The target is a RiboL-PSP-HEPN domain-containing protein from a Gammaproteobacteria bacterium.

Target sequence: MTEAARITKSHKYRAYSYTYLLMAVHKSIRRAQNSERDTFVDCLNVLLYSALAAEAFLNHIGPQVFPHWEPLKKKLSPQEKLDVIAAAKGVKFSWGAEPYQSLAEVIRFRNLVAHAETTDVDYTVLSDGRVVSSHWQSYCQLDVAERISASIEALIKTLPKELGVIVPQANTLAAEISEVT

Starting minibinder sequence: MSTKEEILKELKEILEEAVKKYDNSKYSKLLSRIFIVAAKAINSLENDEPTPEYMKELKELVKELEKKQ

This is the structural model for those sequences.
């Protein structure tokens, strides 16, 4: 019989969840780049983790610039969160420019996948073998995954500087907080 | 006595009221507008700029939100 574990001491640390998700992006893009075929799953993961990392990042910044972040974080889209963050710091940007264009793109992709259903799809195959369709699965290509992941990484690197806020480096997973007794 | 502190307290109350009263995705654009106007008010406070137009707009938006619920 396995004896139940007892709590001997309570500890606390601050987890920077967006950096965990960026690590998933990096591992997935590396796998996609090393595969000669069947990159669909790795590219899908790059796109989904990039969207999740971006939102987790916005939720990391939000409390630093907007005092009532907790009530809004489940009510607003990632795009709306960025609009609020930028407005709070008086920063202007364009959804038509990188990296914000790619952010909007990958959030729309995540939403399509989250509501995916069985459907009939028309498609064409180009002379170089590329599949062209409006279905979200055709978006899961290496060149798209490379562009989106690079843009989301650039967003996370440059946005804090534009806002005048300090964030952990992308390779910092956690910081220890004082022990709770 | 601080006017900034009073405005921040009023902003907090308005936003809490809006979130509590509104859980309808049909009107999510209205809720989004409320938060954006509140963010502009916060930025104005941080820059020592007047906020009365933003506060007036916020109160009008919350009233509109209540009518649609």
């Amino acid at each position: 019989m396995t004896e139940a574990a007892r709590i001997t001491k309570s500890h606390k640390y601050r987890a920077y969840s967006y950096t965990y998700l960026l690590m998933a992006v990096h591992k997935s893009i590396r796998r996609a780049q090393n595969s000669e075929r069947d990159t669909f799953v790795d590219c899908l993961n790059v796109l989904l983790y990039s969207a999740l990392a971006a939102e987790a990042f916005l939720n990391h910044i939000g409390p630093q610039v907007f005092p009532h972040w907790e009530p809004l974080k489940k009510k607003l889209s990632p795009q709306e969160k960025l609009d609020v963050i930028a407005a709070a710091k008086g920063v202007k940007f364009s959804w038509g420019a990188e990296p914000y264009q790619s952010l909007a793109e990958v959030i729309r992709f995540r939403n399509l996948v989250a509501h995916a259903e069985t459907t009939d799809v028309d498609y064409t195959v180009l002379s170089d073998g590329r599949v062209v369709s409006s279905h979200w699965q055709s978006y899961c290509q290496l060149d798209v995954a490379e562009r989106i992941s690079a843009s989301i990484e650039a967003l996370i690197k440059t946005l804090p500087k534009e806002l005048g806020v300090i964030v952990p480096q992308a390779n910092t997973l956690a910081a220890e907080i004082s022990e709770v007794t | 006595m601080s006017t900034k502190e009073e405005i921040l307290k009023e902003l907090k109350e308005i936003l809490e009221e809006a979130v509590k009263k509104y859980d309808n995705s049909k009107y999510s654009k209205l809720l989004s507008r409320i938060f954006i106007v509140a963010a502009k008010a916060i930025n104005s406070l941080e820059n020592d700029e007047p906020t009365p137009e933003y506060m007036k707009e916020l109160k009008e938006l919350v009233k509109e939100l209540e009518k649609k619920q």

All structures and binding effects described here were computed, and none was tested experimentally.

The first trial made two changes to the starting binder, Leu15Gln and Tyr22Glu. Leu15, on helix 1, rested against target Phe66, while Tyr22, in a loop, grazed target Lys75. Predicted affinity fell steeply. The variant had no reliable binding pose. Setting a polar amide against an aromatic ring may have been costly, although the two changes could not be separated.

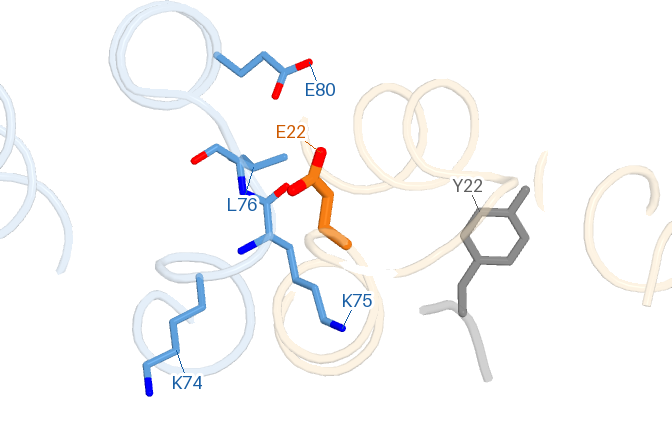
Tyr22Glu laid onto the earlier pose near target Lys74, Lys75, Leu76 and Glu80, with the old side chain gray, the new one orange and target residues blue. The close-ups each come from a single predicted structure, whose polar contacts are dashed; the text goes by what most predictions agree on, which may be fewer bonds.

Val19Ala shortened a helix 1 side chain that lay against target Pro71. The change was predicted to be harmful. Ala19 still met Pro71, and new hydrogen bonds tied target Lys75 to the binder's Ala19, Tyr22 and Asn24. However, binder Phe35 and Ala38 lost target Phe66, and Leu31 lost Lys75. The lost packing probably outweighed the polar gains.

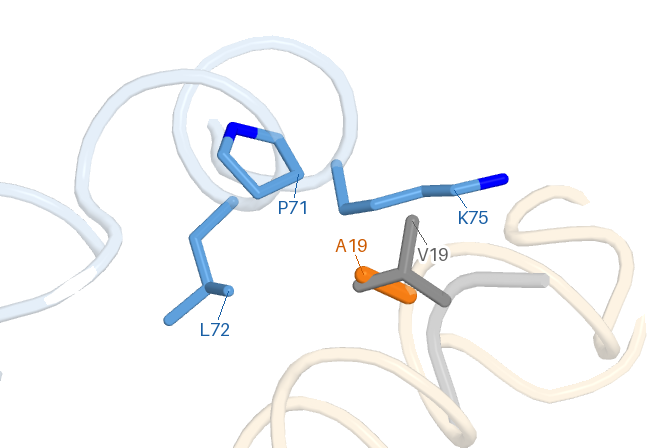
Val19Ala beside target Pro71, Leu72 and Lys75.

Val19Trp came together with Asn43Phe. Val19 touched target Pro71, and Asn43, on helix 2, sat against target Ala88 and hydrogen-bonded to its backbone. Predicted affinity dropped sharply. No convincing complex emerged. Either large ring could have crowded the interface, and phenylalanine could not supply the amide's hydrogen bond.

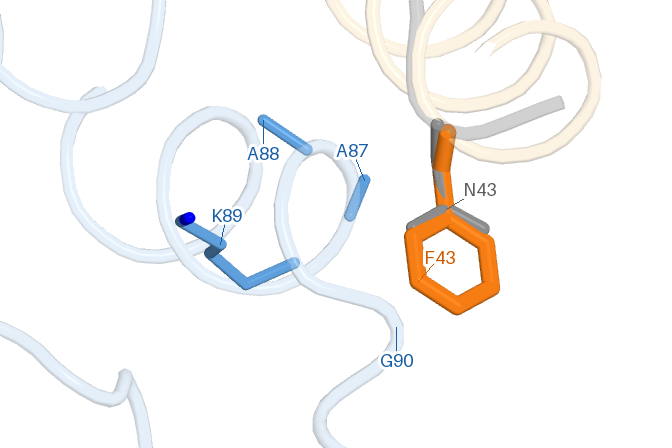
Asn43Phe near target Ala87, Ala88, Lys89 and Gly90.

Ile36Val removed one carbon from a helix 2 residue lying against target Asp83 and Val84. This was predicted to be helpful, and the variant became the baseline. Val36 kept the same partners, so the contacts did not explain the gain, though the shorter side chain may have fitted more easily.

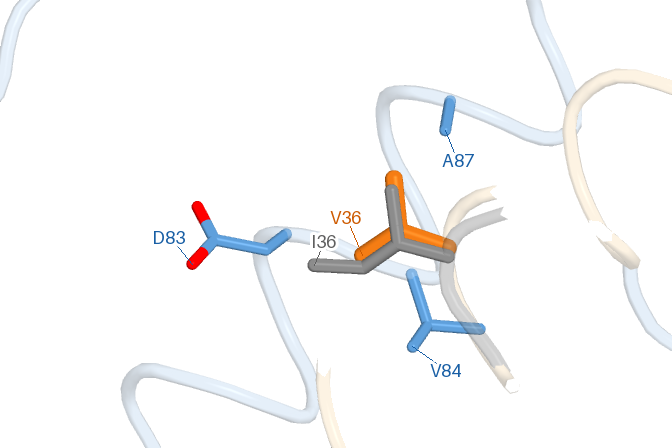
Ile36Val with target Asp83, Val84 and Ala87.

Ile42Val made the same trim farther along helix 2, where Ile42 met target Phe66 and Pro67. It was predicted to be harmless but offered no clear gain, so it was not kept. Val42 reached both residues, suggesting that the extra carbon was dispensable.

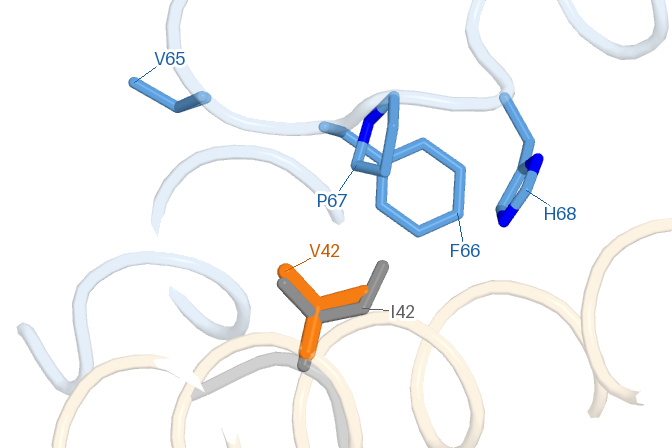
Ile42Val alongside target Val65, Phe66, Pro67 and His68.

The next trial paired Val19Ser with Glu46Ile. In the baseline, Val19 contacted target Pro71 and Lys75, and Glu46, on helix 2, only brushed target Ala88 and Lys89. Predicted affinity fell. The binder took a different pose, with Ser19 against target Phe66 and Ile46 against Gly90 and Lys92. A polar residue at a packing site, or a new greasy one at the rim, could have encouraged the move.

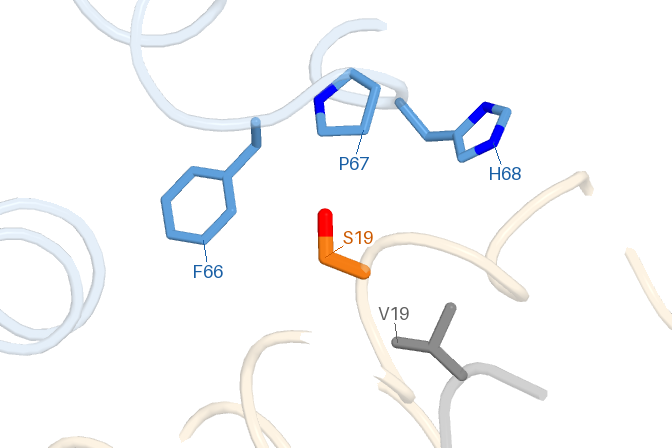
Val19Ser near target Phe66, Pro67 and His68, with the old binder laid onto the new pose.

Leu11Ile and Glu46Gln altered two peripheral residues: Leu11, on helix 1, skimmed target His68, and Glu46 skimmed Ala88 and Lys89. Together they were predicted to be harmless, with no clear benefit, and the baseline stood. Ile11 and Gln46 remained marginal contacts, which probably explained the tolerance. Elsewhere, binder Ser32 gained a hydrogen bond to target Glu80, while Ala38 lost Phe66.

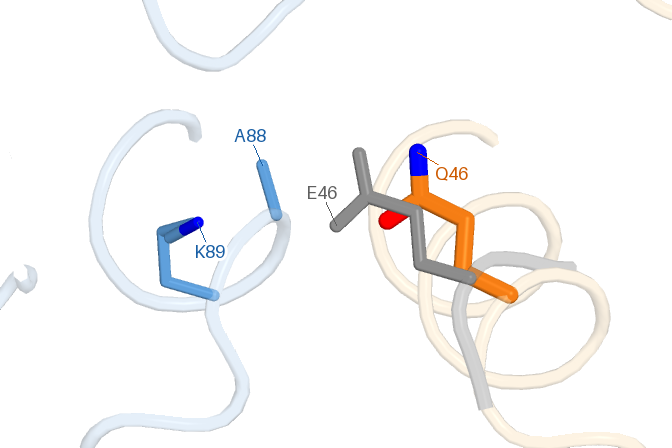
Glu46Gln next to target Ala88 and Lys89.

Glu46Gln was then combined with Leu15Thr. Glu46 lay at the edge of the site, whereas Leu15 packed against target Phe66 and His68. The pair was predicted to be harmful. Thr15 lost Phe66 and scarcely reached His68, and binder Asn43 lost its hydrogen bond to target Ala88. Since Gln46 had been tolerated in the previous pairing, the short, polar threonine was the likelier cause.

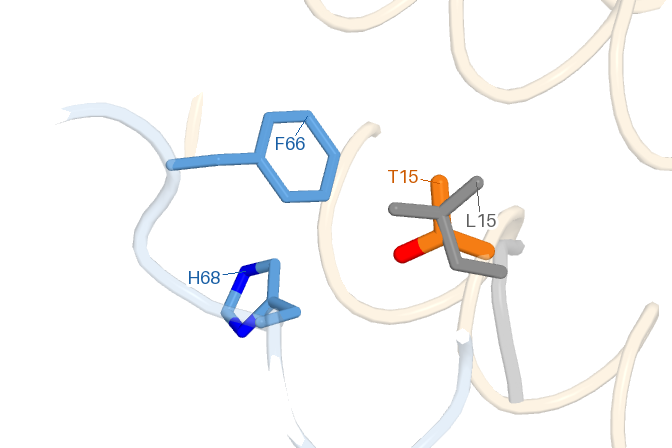
Leu15Thr facing target Phe66 and His68.

Leu8Arg and Ala39Ser were tried together. Leu8, on helix 1, lightly touched target His68, while Ala39, on helix 2, nestled among target Phe66, Val84, Ala87 and Ala88. A large fall in predicted affinity followed. The model gave no dependable pose. Burying a hydroxyl in that nonpolar hollow was a plausible cause, but the long, charged arginine may also have contributed.

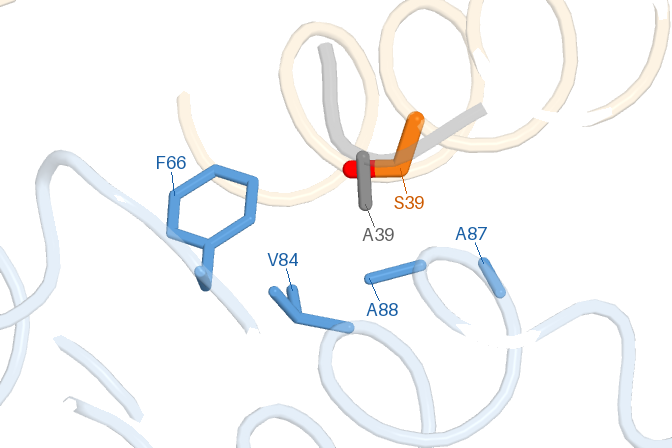
Ala39Ser among target Phe66, Val84, Ala87 and Ala88.

Phe35Val replaced the helix 2 ring that contacted target Phe66, Leu72 and Leu76. This single change was predicted to be very harmful. The pose shifted: Val35 touched Phe66, Leu72 and Val84 but no longer Leu76, and binder Ala38 came away from Phe66. Valine was apparently too small to span this hydrophobic patch.

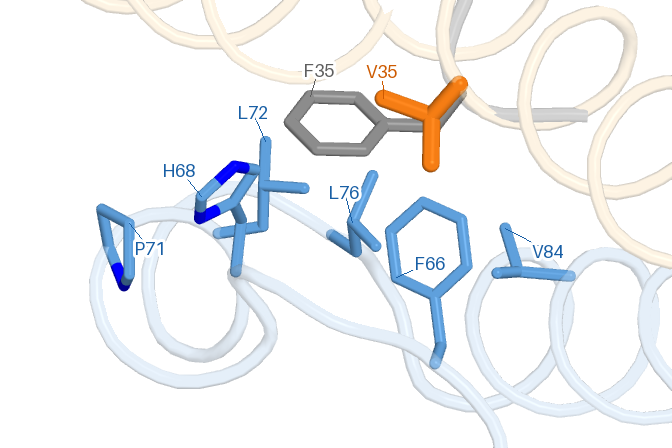
Phe35Val with target Phe66, Leu72, Leu76 and Val84.

Leu15Phe put an aromatic ring in place of the leucine lying against target Phe66 and His68. Predicted affinity fell drastically. The binder found no credible pose. Phenylalanine is also hydrophobic, so the site probably depended on leucine's size and shape as well as its greasiness.

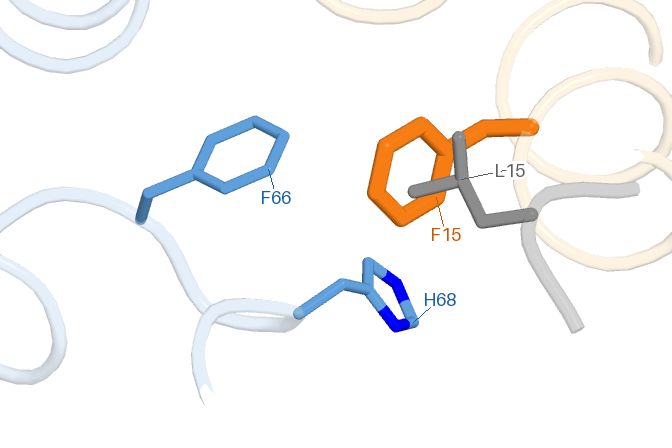
Leu15Phe beside target Phe66 and His68.

Leu31Val and Asn43His changed opposite ends of the contact face on helix 2. Leu31 leaned on target Lys75, and Asn43 hydrogen-bonded to the backbone of target Ala88. The combination was predicted to be strongly harmful. His43 kept that bond and also reached Lys89 and Gly90, but Val31 held no lasting contact. Binder Phe35 lost target Leu76, Ala38 lost Phe66, and Ala39 lost Val84. Either change might have unseated the middle of the helix.

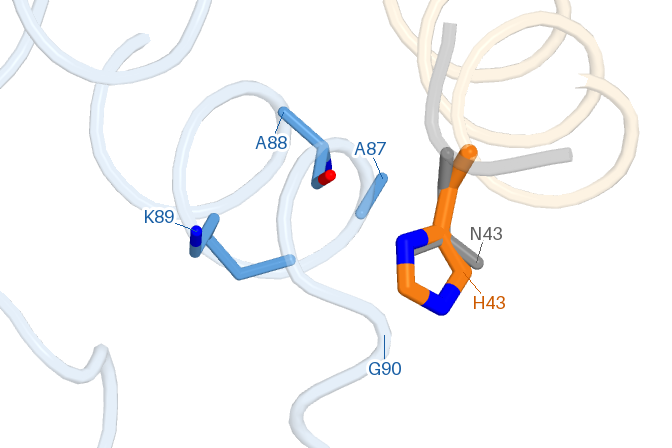
Asn43His near target Ala87, Ala88, Lys89 and Gly90.

Ala38Glu introduced an acidic side chain where a helix 2 methyl group touched target Phe66. Predicted affinity declined. Glu38 still contacted the ring, so the likely cost was shielding a charge from water beside a nonpolar surface.

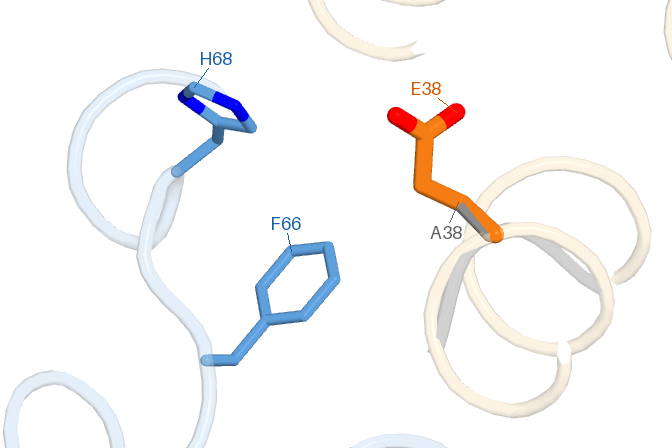
Ala38Glu next to target Phe66 and His68.

Leu15Thr returned, this time with Asn43Val. Leu15 covered target Phe66 and His68, and Asn43 bonded to the backbone of target Ala88. The changes were predicted to be severely harmful. No trustworthy pose remained. The fall exceeded that of Leu15Thr with Glu46Gln, suggesting an added cost from valine, whose side chain cannot hydrogen-bond and is less suited to helices than leucine or alanine.

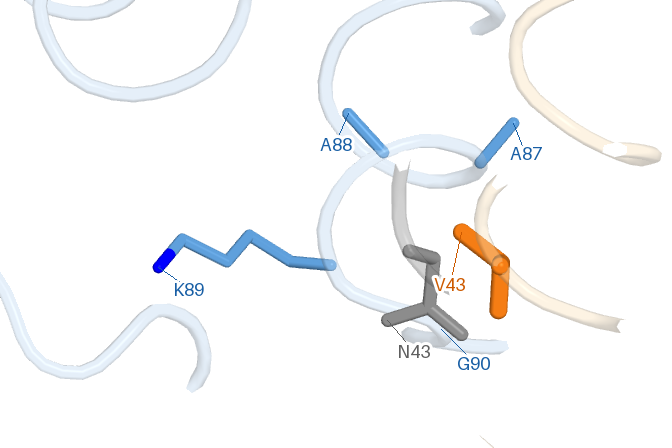
Asn43Val by target Ala87, Ala88, Lys89 and Gly90.

Leu8His and Glu16Thr both altered helix 1. Leu8 made only glancing contact with target His68, and Glu16 had no consistent partner. Predicted affinity rose, and both changes entered the baseline. His8 hydrogen-bonded to His68, and binder Leu11 packed against that residue while Lys12 lost touch with it. Thr16 stayed clear of the target. The new bond was an appealing explanation, but neither change was tested alone.

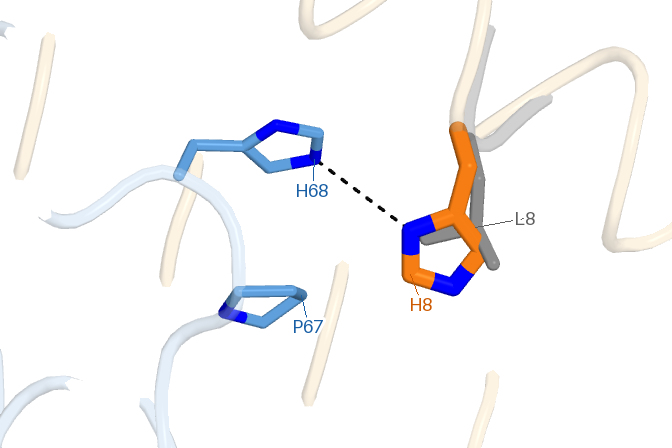
Leu8His with target Pro67 and His68.

Val19Ala and Ile42Val were revisited as a pair. Val19 touched target Pro71 and Lys75, and Ile42 touched Phe66 and Pro67. The pair was predicted to be helpful and was carried forward. Ala19 kept Pro71 and made a backbone hydrogen bond to Lys75, while Val42 kept Phe66 but released Pro67. Unlike in the earlier Val19Ala trial, binder Phe35 and Ala38 stayed on Phe66. Neither change had helped alone, so the benefit probably depended on their pairing or on the changes adopted since.

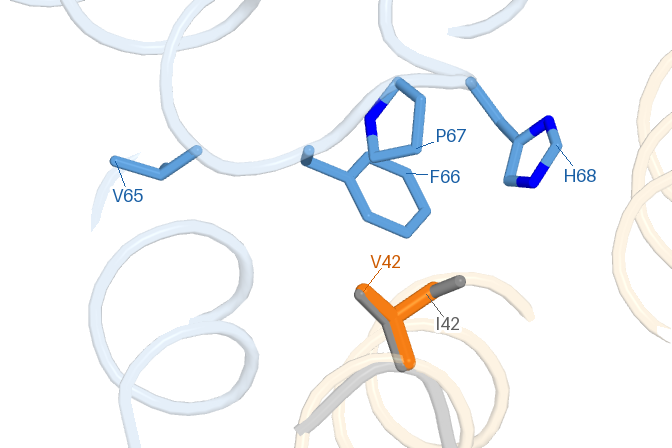
Ile42Val near target Val65, Phe66, Pro67 and His68.

That variant was the best overall, carrying Leu8His, Glu16Thr, Val19Ala, Ile36Val and Ile42Val. Its predicted affinity was far above that of the starting design, and its interface was modeled with confidence.

Final minibinder sequence: MSTKEEIHKELKEILTEAAKKYDNSKYSKLLSRIFVVAAKAVNSLENDEPTPEYMKELKELVKELEKKQ

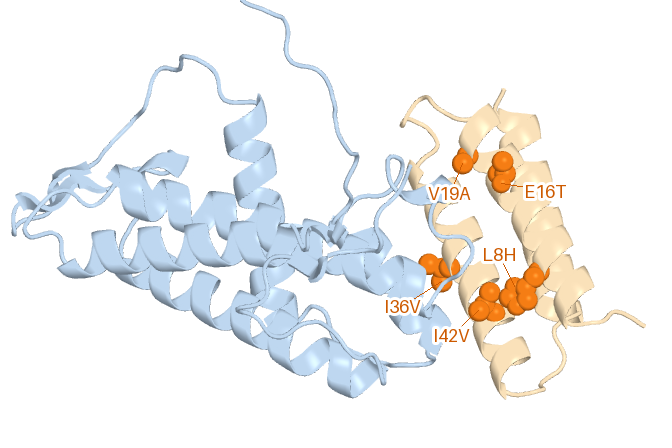
The whole final complex, with the target pale blue, the binder pale orange and side chains that differ from the start as orange spheres.

The predictions favored a closely fitted nonpolar surface around target Phe66, built from binder Leu15, Phe35, Ala38, Ala39 and Val42. Position 35 called for a large ring that also reached target Pro71, Leu72 and Leu76. Position 15 favored leucine, with the clearest evidence against phenylalanine. Small nonpolar side chains suited positions 38 and 39, and valine suited position 36, against target Asp83 and Val84.

Around this core, the favored design placed polar contacts at the edges: His8 bonded to target His68, while the Ala19 backbone and a salt bridge from Asp23 engaged target Lys75. Alanine at 19 was favored only in the later design, alongside Val42. Leu31 on target Lys75 and Asn43 on target Ala88 appeared worth keeping, although they were only ever replaced in pairs with other changes, and Asn43 ended up packing without its hydrogen bond. The predictions argued against charged or polar side chains facing Phe66, extra bulk at position 15, a smaller residue at 35, and new rim contacts gained at the expense of the central packing.